Mutations in a minibinder against a SprT-like domain-containing protein

The target is a SprT-like domain-containing protein from Gammaproteobacteria, and the sequence used may be a single domain of it. The site addressed by the 66-residue minibinder spans helices, strands and adjoining loops. All structures and outcomes described here are computed, and none is an experimental measurement.

Target sequence: MLYIHGGNKKQIELSHQLYNFCCNGLFKEDNIPNIDLTIHKVEDALAWTDYEGDGKFFIEIEETLDQKKFIITMCHEMIHVCQFLSGVEVSELSAYHYEEKIAEQFYHEELRLNHSPLDLNED

Starting design: GSFARVAREIEQFLGRNPSAEELEAMIPLLERVVEDHEGQQSSERIYRGFEELLARLEAQLARVRQ

Predicted starting complex, target first:
Amino acid sequence: MLYIHGGNKKQIELSHQLYNFCCNGLFKEDNIPNIDLTIHKVEDALAWTDYEGDGKFFIEIEETLDQKKFIITMCHEMIHVCQFLSGVEVSELSAYHYEEKIAEQFYHEELRLNHSPLDLNED
Amino acid sequence: GSFARVAREIEQFLGRNPSAEELEAMIPLLERVVEDHEGQQSSERIYRGFEELLARLEAQLARVRQ
Repeated sequence: MLYIHGGNKKQIELSHQLYNFCCNGLFKEDNIPNIDLTIHKVEDALAWTDYEGDGKFFIEIEETLDQKKFIITMCHEMIHVCQFLSGVEVSELSAYHYEEKIAEQFYHEELRLNHSPLDLNED
Repeated sequence: GSFARVAREIEQFLGRNPSAEELEAMIPLLERVVEDHEGQQSSERIYRGFEELLARLEAQLARVRQ
């Protein structure tokens, strides 16, 4: 389940699309995270992820990110969610290493399904 | 994540005497981290810290390639 606070229309739609994409690719069927996402001003980082236990997460993402950076940053935080659920050490370098690969897979999947890239969702 | 955590992880990485291939792979990653923070109101101290780490990474790579 994804709950979103703040953000513009495009950011909200991207968040739902990215959440669904990552949940299909990163998590076991019985271990789907519950995420409270806030899109607002974030200091000294592009985003933060906090784990509350029982598969529940708070994520904050910087509201001024352009579309490309928003997608990459959300992928980065979803990697942290995966790290928490897997019980491994949370690593920024690991998240930076994989974030573009996951974002590229997202772009390819959206193109395959829709013929039109993410720009159709701006209306 | 925080700038401080990224910097700490990079210092730990360099302290493990990584191979030339591992050092080469880290350069574009660090450059992306630095670019991500140029558009934010990051403190000048944090930005200079990342520049220093990039310089150390490049210097260590040059030594490994000798």

In the starting model, the binder's first helix lies against target Ser91, Glu92 and Leu93. Its second helix runs past target Leu93, Tyr96, Glu99 and Glu100 toward Leu46 and Lys69, and the loop that follows reaches target Ala45 and Leu46. Each trial modifies the best design so far and is compared with it.

Trial 1, L29A, ranks worse than the starting design. Binder Leu29, in the second helix, rests against target Tyr96, whereas the alanine variant cannot be placed reliably on the target. A methyl group is probably too short to cover the aromatic ring.

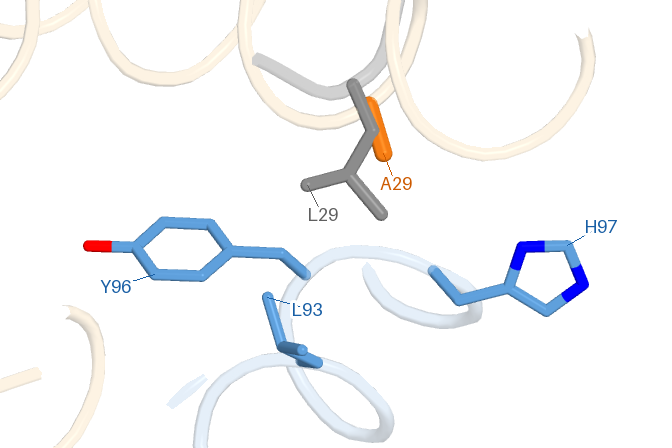
L29A near target Leu93, Tyr96 and His97, with the old side chain in gray, the new one in orange and target residues in blue. Here and below, any dashes link polar atoms that lie close in one sampled model; the text goes by what most predictions agree on, which may be fewer bonds.

Trial 2, V33Y+E35R, is expected to reduce affinity. In the binder's second helix, Val33 touches target Tyr96, while Glu35 has no lasting partner on the target. The variant yields no trustworthy complex. Crowding by the larger tyrosine is plausible, but its effect cannot be separated from the charge reversal.

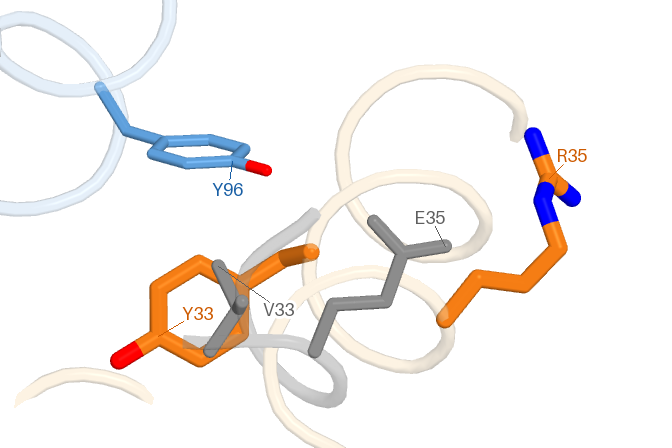
V33Y+E35R, shown with target Tyr96.

Trial 3, E9L+H37F, is disfavored by the calculation. Binder Glu9, in the first helix, hydrogen-bonds to target Ser91 and the backbone of Glu92 and Leu93, while binder His37 only grazes target Tyr96. The variant's placement is uncertain. Leucine's side chain cannot form hydrogen bonds, which suggests a cause, although the phenylalanine may contribute.

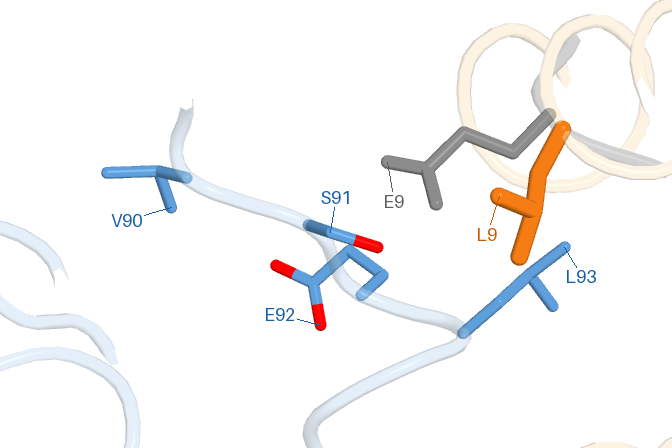
E9L overlaid on the earlier design's pose, with target Val90, Ser91, Glu92 and Leu93.

Trial 4, L29M, leaves predicted binding about the same. Methionine keeps the contact with target Tyr96 and also reaches His97. Together with the alanine result, this suggests that the position needs a sizable nonpolar side chain but tolerates a change of shape. The starting design is retained.

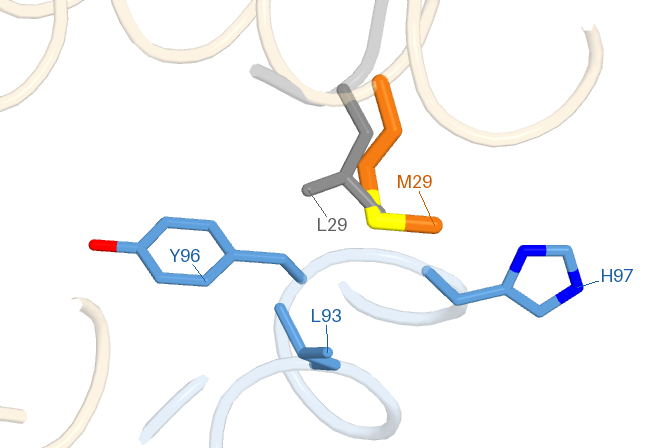
L29M beside target Leu93, Tyr96 and His97.

Trial 5, D36Q, is expected to enhance affinity greatly. Binder Asp36, in the second helix, touches target Leu46 and forms a salt bridge with Lys69; with glutamine, the link to Lys69 is a backbone hydrogen bond. Elsewhere, binder His37 settles against target Leu46, binder Gln40 hydrogen-bonds to target Thr64, and the backbone of binder Ser2 bonds to target Glu92. Removing a negative charge near target Glu99 may outweigh the lost salt bridge. D36Q is carried forward.

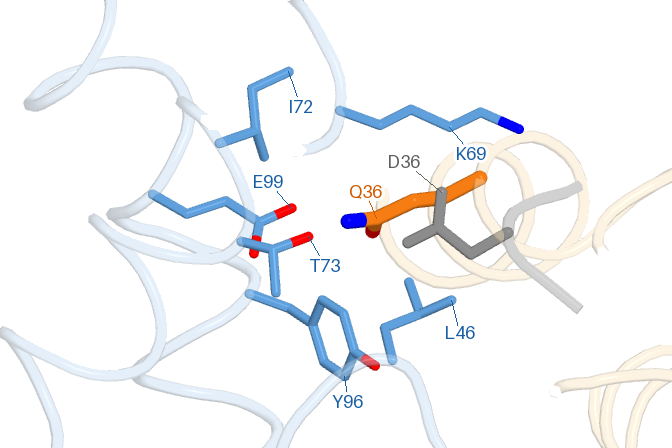
D36Q among target Leu46, Lys69, Ile72, Thr73, Tyr96 and Glu99.

Trial 6, S43A, ranks better and joins D36Q in the best design so far. Serine and alanine at this binder loop position both make only glancing contact with target Leu46, so the contacts do not explain the gain.

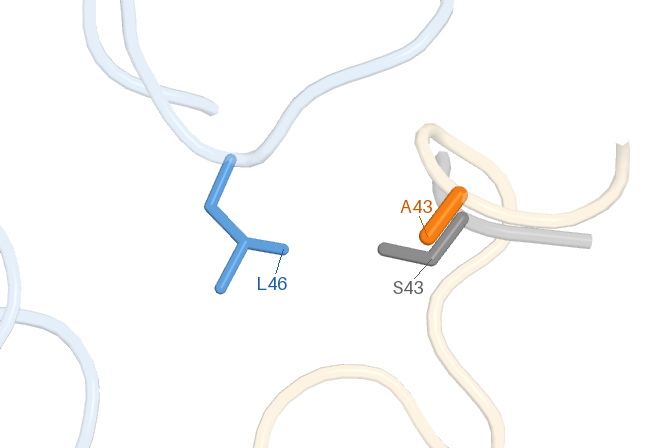
S43A next to target Leu46.

Trial 7, G1S, makes little difference to the ranking and is not kept. Binder Gly1 uses its backbone to hydrogen-bond to target Glu92 and the backbone of Ala47. Serine preserves the Ala47 pairing, adds a side-chain bond to it, touches target His76 and exchanges Glu92 for Glu77. Extra contacts at the terminus thus bring no evident benefit.

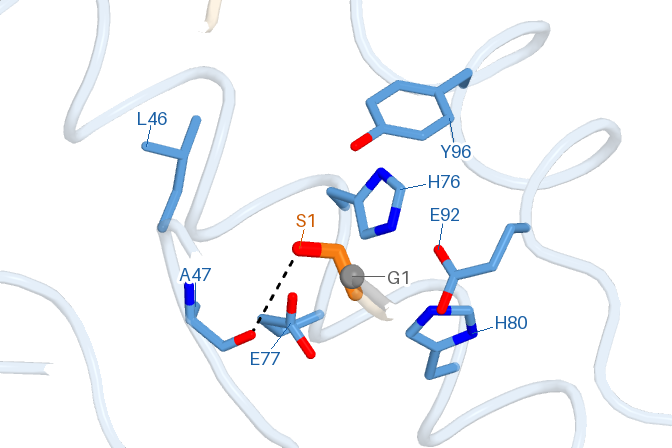
G1S with nearby target residues, including Ala47, His76, Glu77 and Glu92.

In trial 8, Q40F, predicted binding is weaker. Binder Gln40 lies against target Leu46 and Leu65, and phenylalanine extends this contact to Thr64 and Lys69. However, binder Gln36 loses its bond to target Lys69, and binder Ser42 trades its bonds with target Ala45 for bonds with Val42 and Glu62. The bulky ring appears to gain surface by displacing the loop.

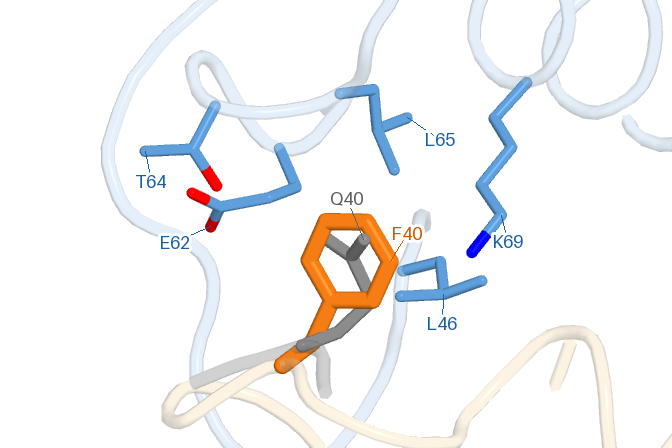
Q40F among target Leu46, Glu62, Thr64, Leu65 and Lys69.

Trial 9, G1Q+Q36D, ranks about level with the best design so far and is not adopted. The restored binder Asp36 sits near the like charge of target Glu99, and binder His37 loses contact with target Tyr96. Binder Gln1 keeps the backbone pairing with target Ala47, lies against His76 and Tyr96, and hydrogen-bonds to Glu77 and Tyr96. These additions may offset the cost of aspartate, but G1Q is not tested alone.

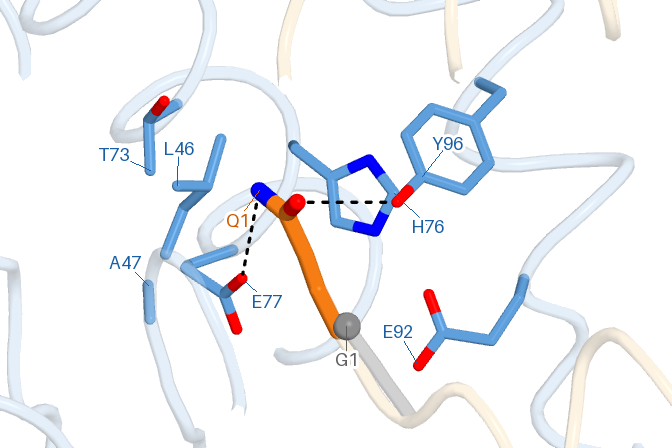
G1Q with nearby target residues, including Ala47, His76, Glu77 and Tyr96.

Trial 10, V33I, is expected to leave affinity essentially unchanged. Both side chains rest on target Tyr96, and the backbone of binder Gly1 gains a hydrogen bond to target Glu77. The extra carbon seems to be accommodated without advantage, and valine stays.

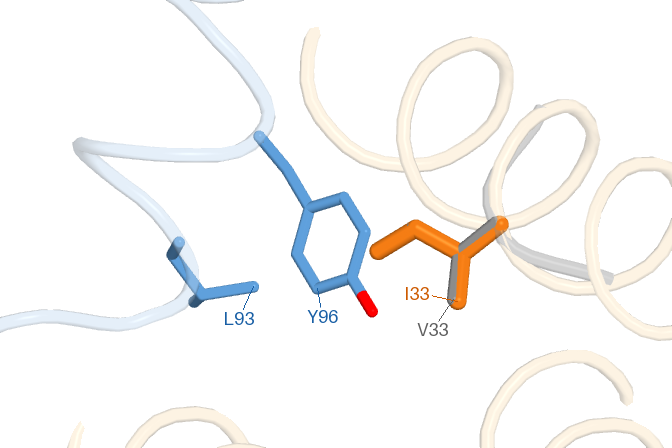
V33I beside target Leu93 and Tyr96.

Trial 11, E9N+R45T, ranks far worse. The mutations remove binder Glu9, with its bonds to the target segment from Ser91 to Leu93, and binder Arg45, a loop residue that forms a salt bridge with target Asp44. No reliable bound arrangement emerges, and this trial alone cannot apportion the loss.

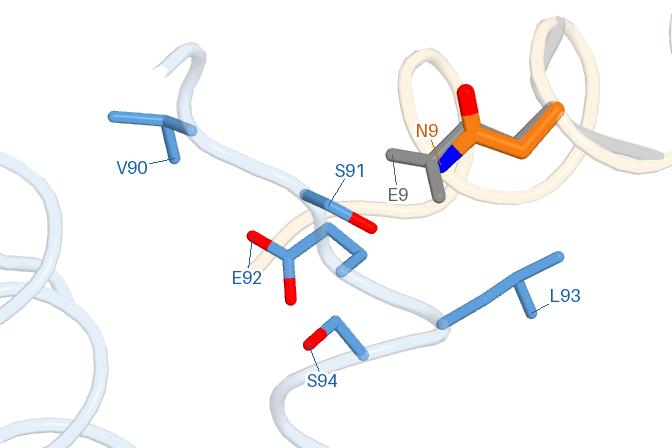
E9N superimposed on the earlier design's pose, with target Val90 through Ser94.

The calculation disfavors trial 12, H37Y. Binder His37, in the second helix, touches both target Leu46 and Tyr96, whereas tyrosine touches Ala45 and Leu46. Binder Ser42 loses its backbone pairing with target Ala45, and binder Ser2 and Gln40 part from target Trp48 and Leu65, respectively. Despite new hydrogen bonds elsewhere, the larger ring seems to fit this space less well.

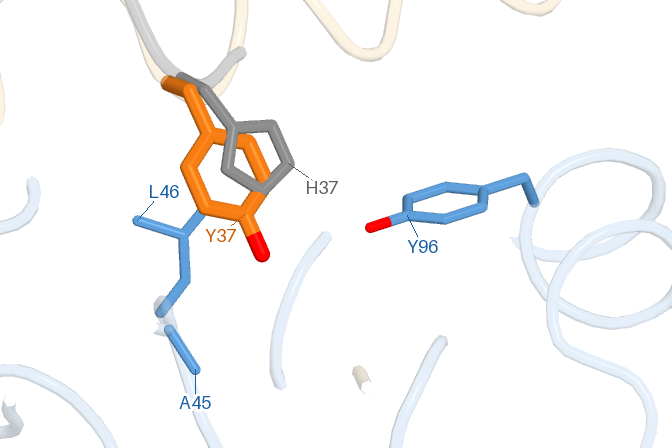
H37Y near target Ala45, Leu46 and Tyr96.

Trial 13, R5E+E9S, is expected to reduce affinity. In the binder's first helix, Arg5 lies against target Val90 and Glu92; glutamate keeps the Glu92 contact and bonds to its backbone, but approaches the negative charge of target Glu89. Binder Ser9 touches target Leu93 without any of the former hydrogen bonds. Repulsion and lost bonding could both contribute.

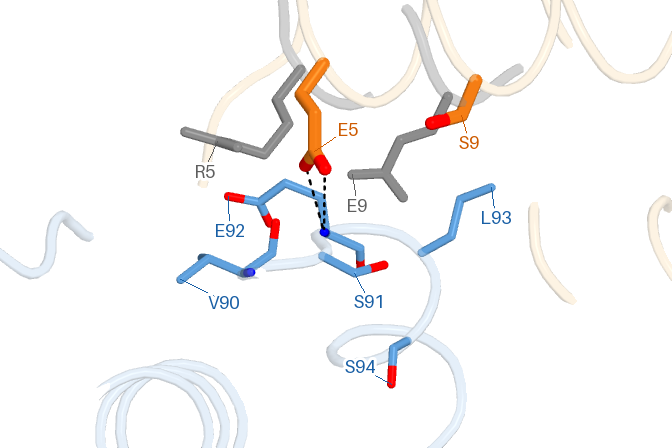
R5E+E9S alongside target Val90 through Ser94.

In trial 14, E9N, predicted binding is much weaker. The variant has no dependable placement, so this mutation is damaging in the calculation even without R45T. Asparagine is polar, but it is shorter than glutamate and uncharged, and probably cannot reproduce the bonds to target Ser91 and the backbone of Glu92 and Leu93.

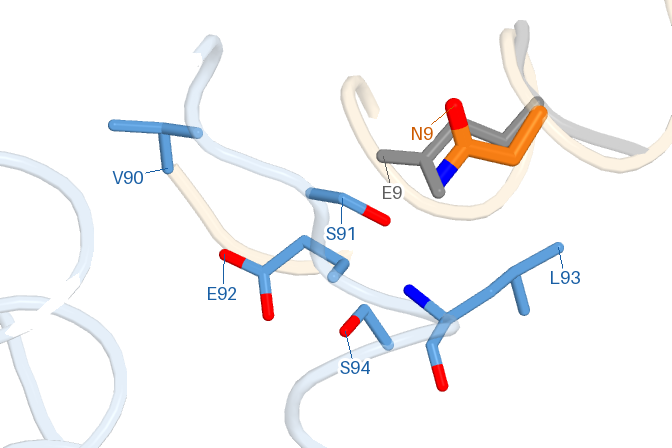
E9N laid over the earlier design's pose, beside target Val90 through Ser94.

Trial 15, E9S+S42Y, is strongly disfavored by the calculation. Besides binder Glu9, it replaces binder Ser42, a loop residue that pairs with the backbone of target Asp44 and Ala45, bonds to Ala45 through its hydroxyl and touches Glu62. The resulting complex is too uncertain to interpret. Disturbing separate polar attachments together may explain the size of the loss.

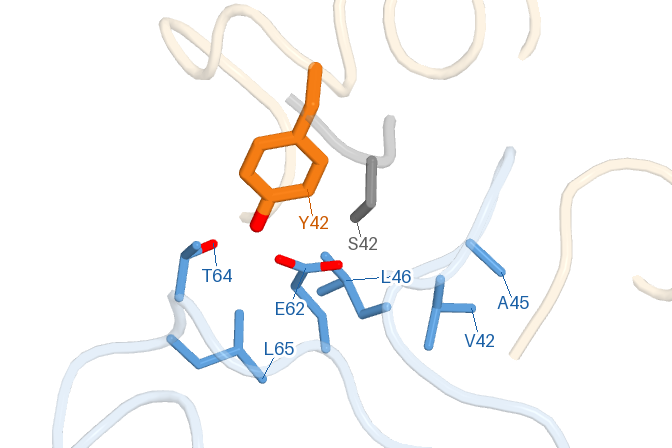
S42Y with nearby target residues, including Val42, Ala45, Leu46 and Glu62.

Trial 16, E9M, ranks far worse, and the model finds no convincing way to seat the binder. Methionine has roughly the reach of glutamate but lacks its carboxylate. Length alone therefore seems insufficient opposite target Ser91, Glu92 and Leu93, where backbone amides at the start of a helix would suit a negatively charged acceptor.

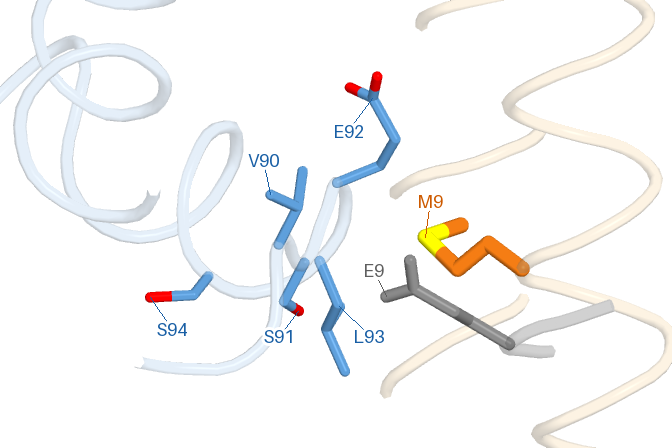
E9M facing target Val90 through Ser94.

Trial 17, Q36P+S42V, is expected to reduce affinity sharply. Binder Gln36 contacts target Leu46 and Lys69, and binder Ser42 holds the backbone of target Asp44 and Ala45; the variant's own contacts cannot be assigned with confidence. Proline may distort the second helix, and branched, nonpolar valine may unsettle the loop, but neither effect is isolated.

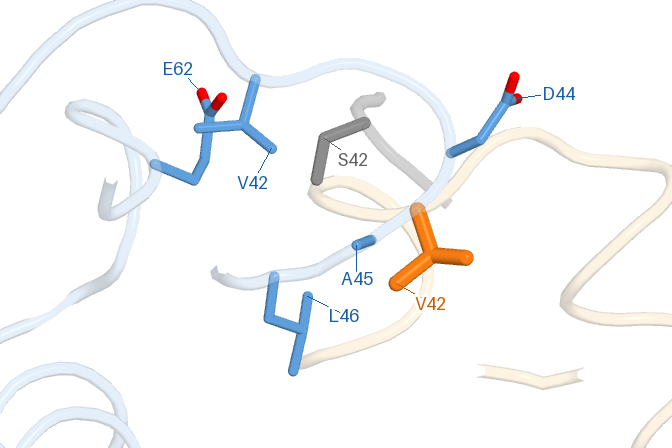
S42V overlaid on the earlier design's pose, with target Val42, Asp44, Ala45, Leu46 and Glu62.

With S42M, in trial 18, predicted binding is much weaker. Methionine merely brushes target Asp44, Ala45 and Leu46, and the serine's hydrogen bonds disappear. Binder Ser2, His37 and Gln40 also lose contacts with target Glu92, Tyr96 and Leu65, respectively. A small hydroxyl-bearing residue probably lets the backbones approach closely enough to pair, which in turn may steady the wider interface.

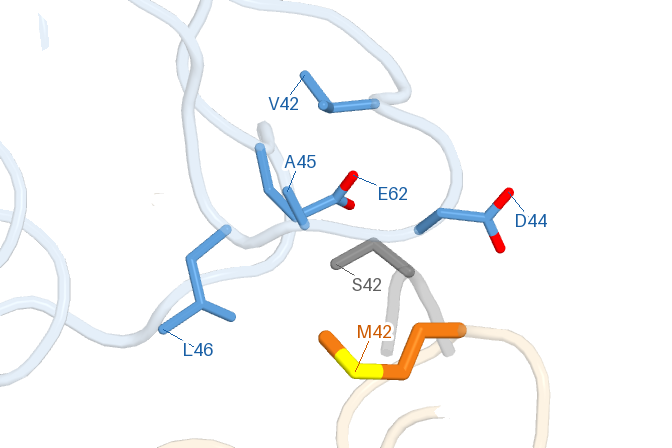
S42M near target Val42, Asp44, Ala45, Leu46 and Glu62.

Trial 19, Q40I+Q41P, is favored by the calculation, and both mutations are kept. Binder Ile40 retains the contacts with target Leu46 and Leu65, and binder Pro41 meets target Thr64, where Gln41 had no consistent partner. Binder Ser42 gains contact with target Val42, and the binder Gly1 backbone bonds to target Glu77. Isoleucine may better match the leucines, and proline may stiffen the loop, but the gain can be credited only to the pair.

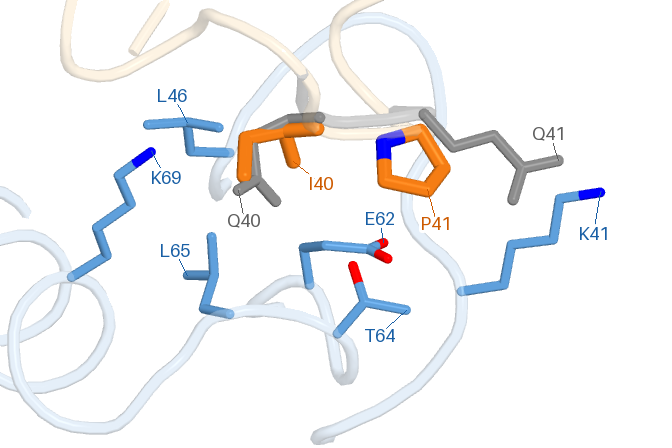
Q40I+Q41P among target Lys41, Leu46, Glu62, Thr64, Leu65 and Lys69.

The best design overall carries D36Q+Q40I+Q41P+S43A. It ranks far better than the starting design, and its interface is predicted with confidence.

Final design: GSFARVAREIEQFLGRNPSAEELEAMIPLLERVVEQHEGIPSAERIYRGFEELLARLEAQLARVRQ

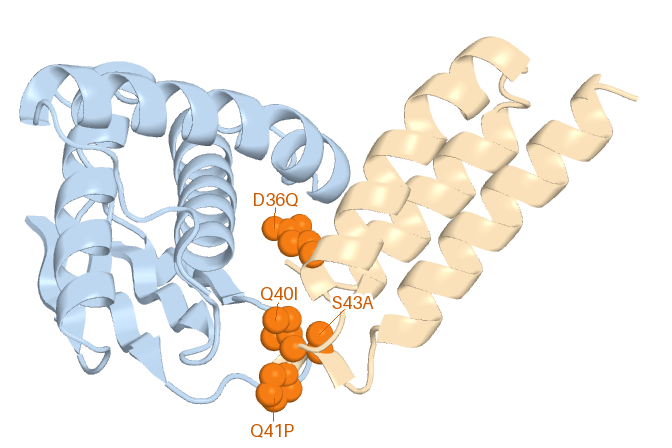
The whole final complex, with the target in pale blue, the binder in pale orange and side chains that differ from the start as orange spheres.

The predictions favor a binder that holds the target's backbone through polar side chains at binder positions 9 and 42. Position 9 calls for glutamate, whose carboxylate reaches target Ser91, Glu92 and Leu93. Position 42 calls for serine, which fits closely against target Asp44 and Ala45. Every variant that replaces either one ranks worse, with E9N, E9M and S42M giving the direct evidence.

Between these attachments, the predictions favor covering target Tyr96 with leucine or methionine at binder position 29, valine or isoleucine at 33, and histidine at 37. Neutral glutamine is preferred at binder position 36, near target Glu99, although aspartate is tolerated in combination with G1Q. In the binder loop, Ile40 with Pro41 suits the surface formed by target Leu46, Thr64 and Leu65, and alanine is favored at 43 for reasons the contacts leave open. The changes to avoid are replacing binder Glu9, enlarging Ser42, trimming Leu29 to alanine, and placing larger aromatic rings at 37 or 40, where a new local contact can come at the expense of backbone pairing nearby.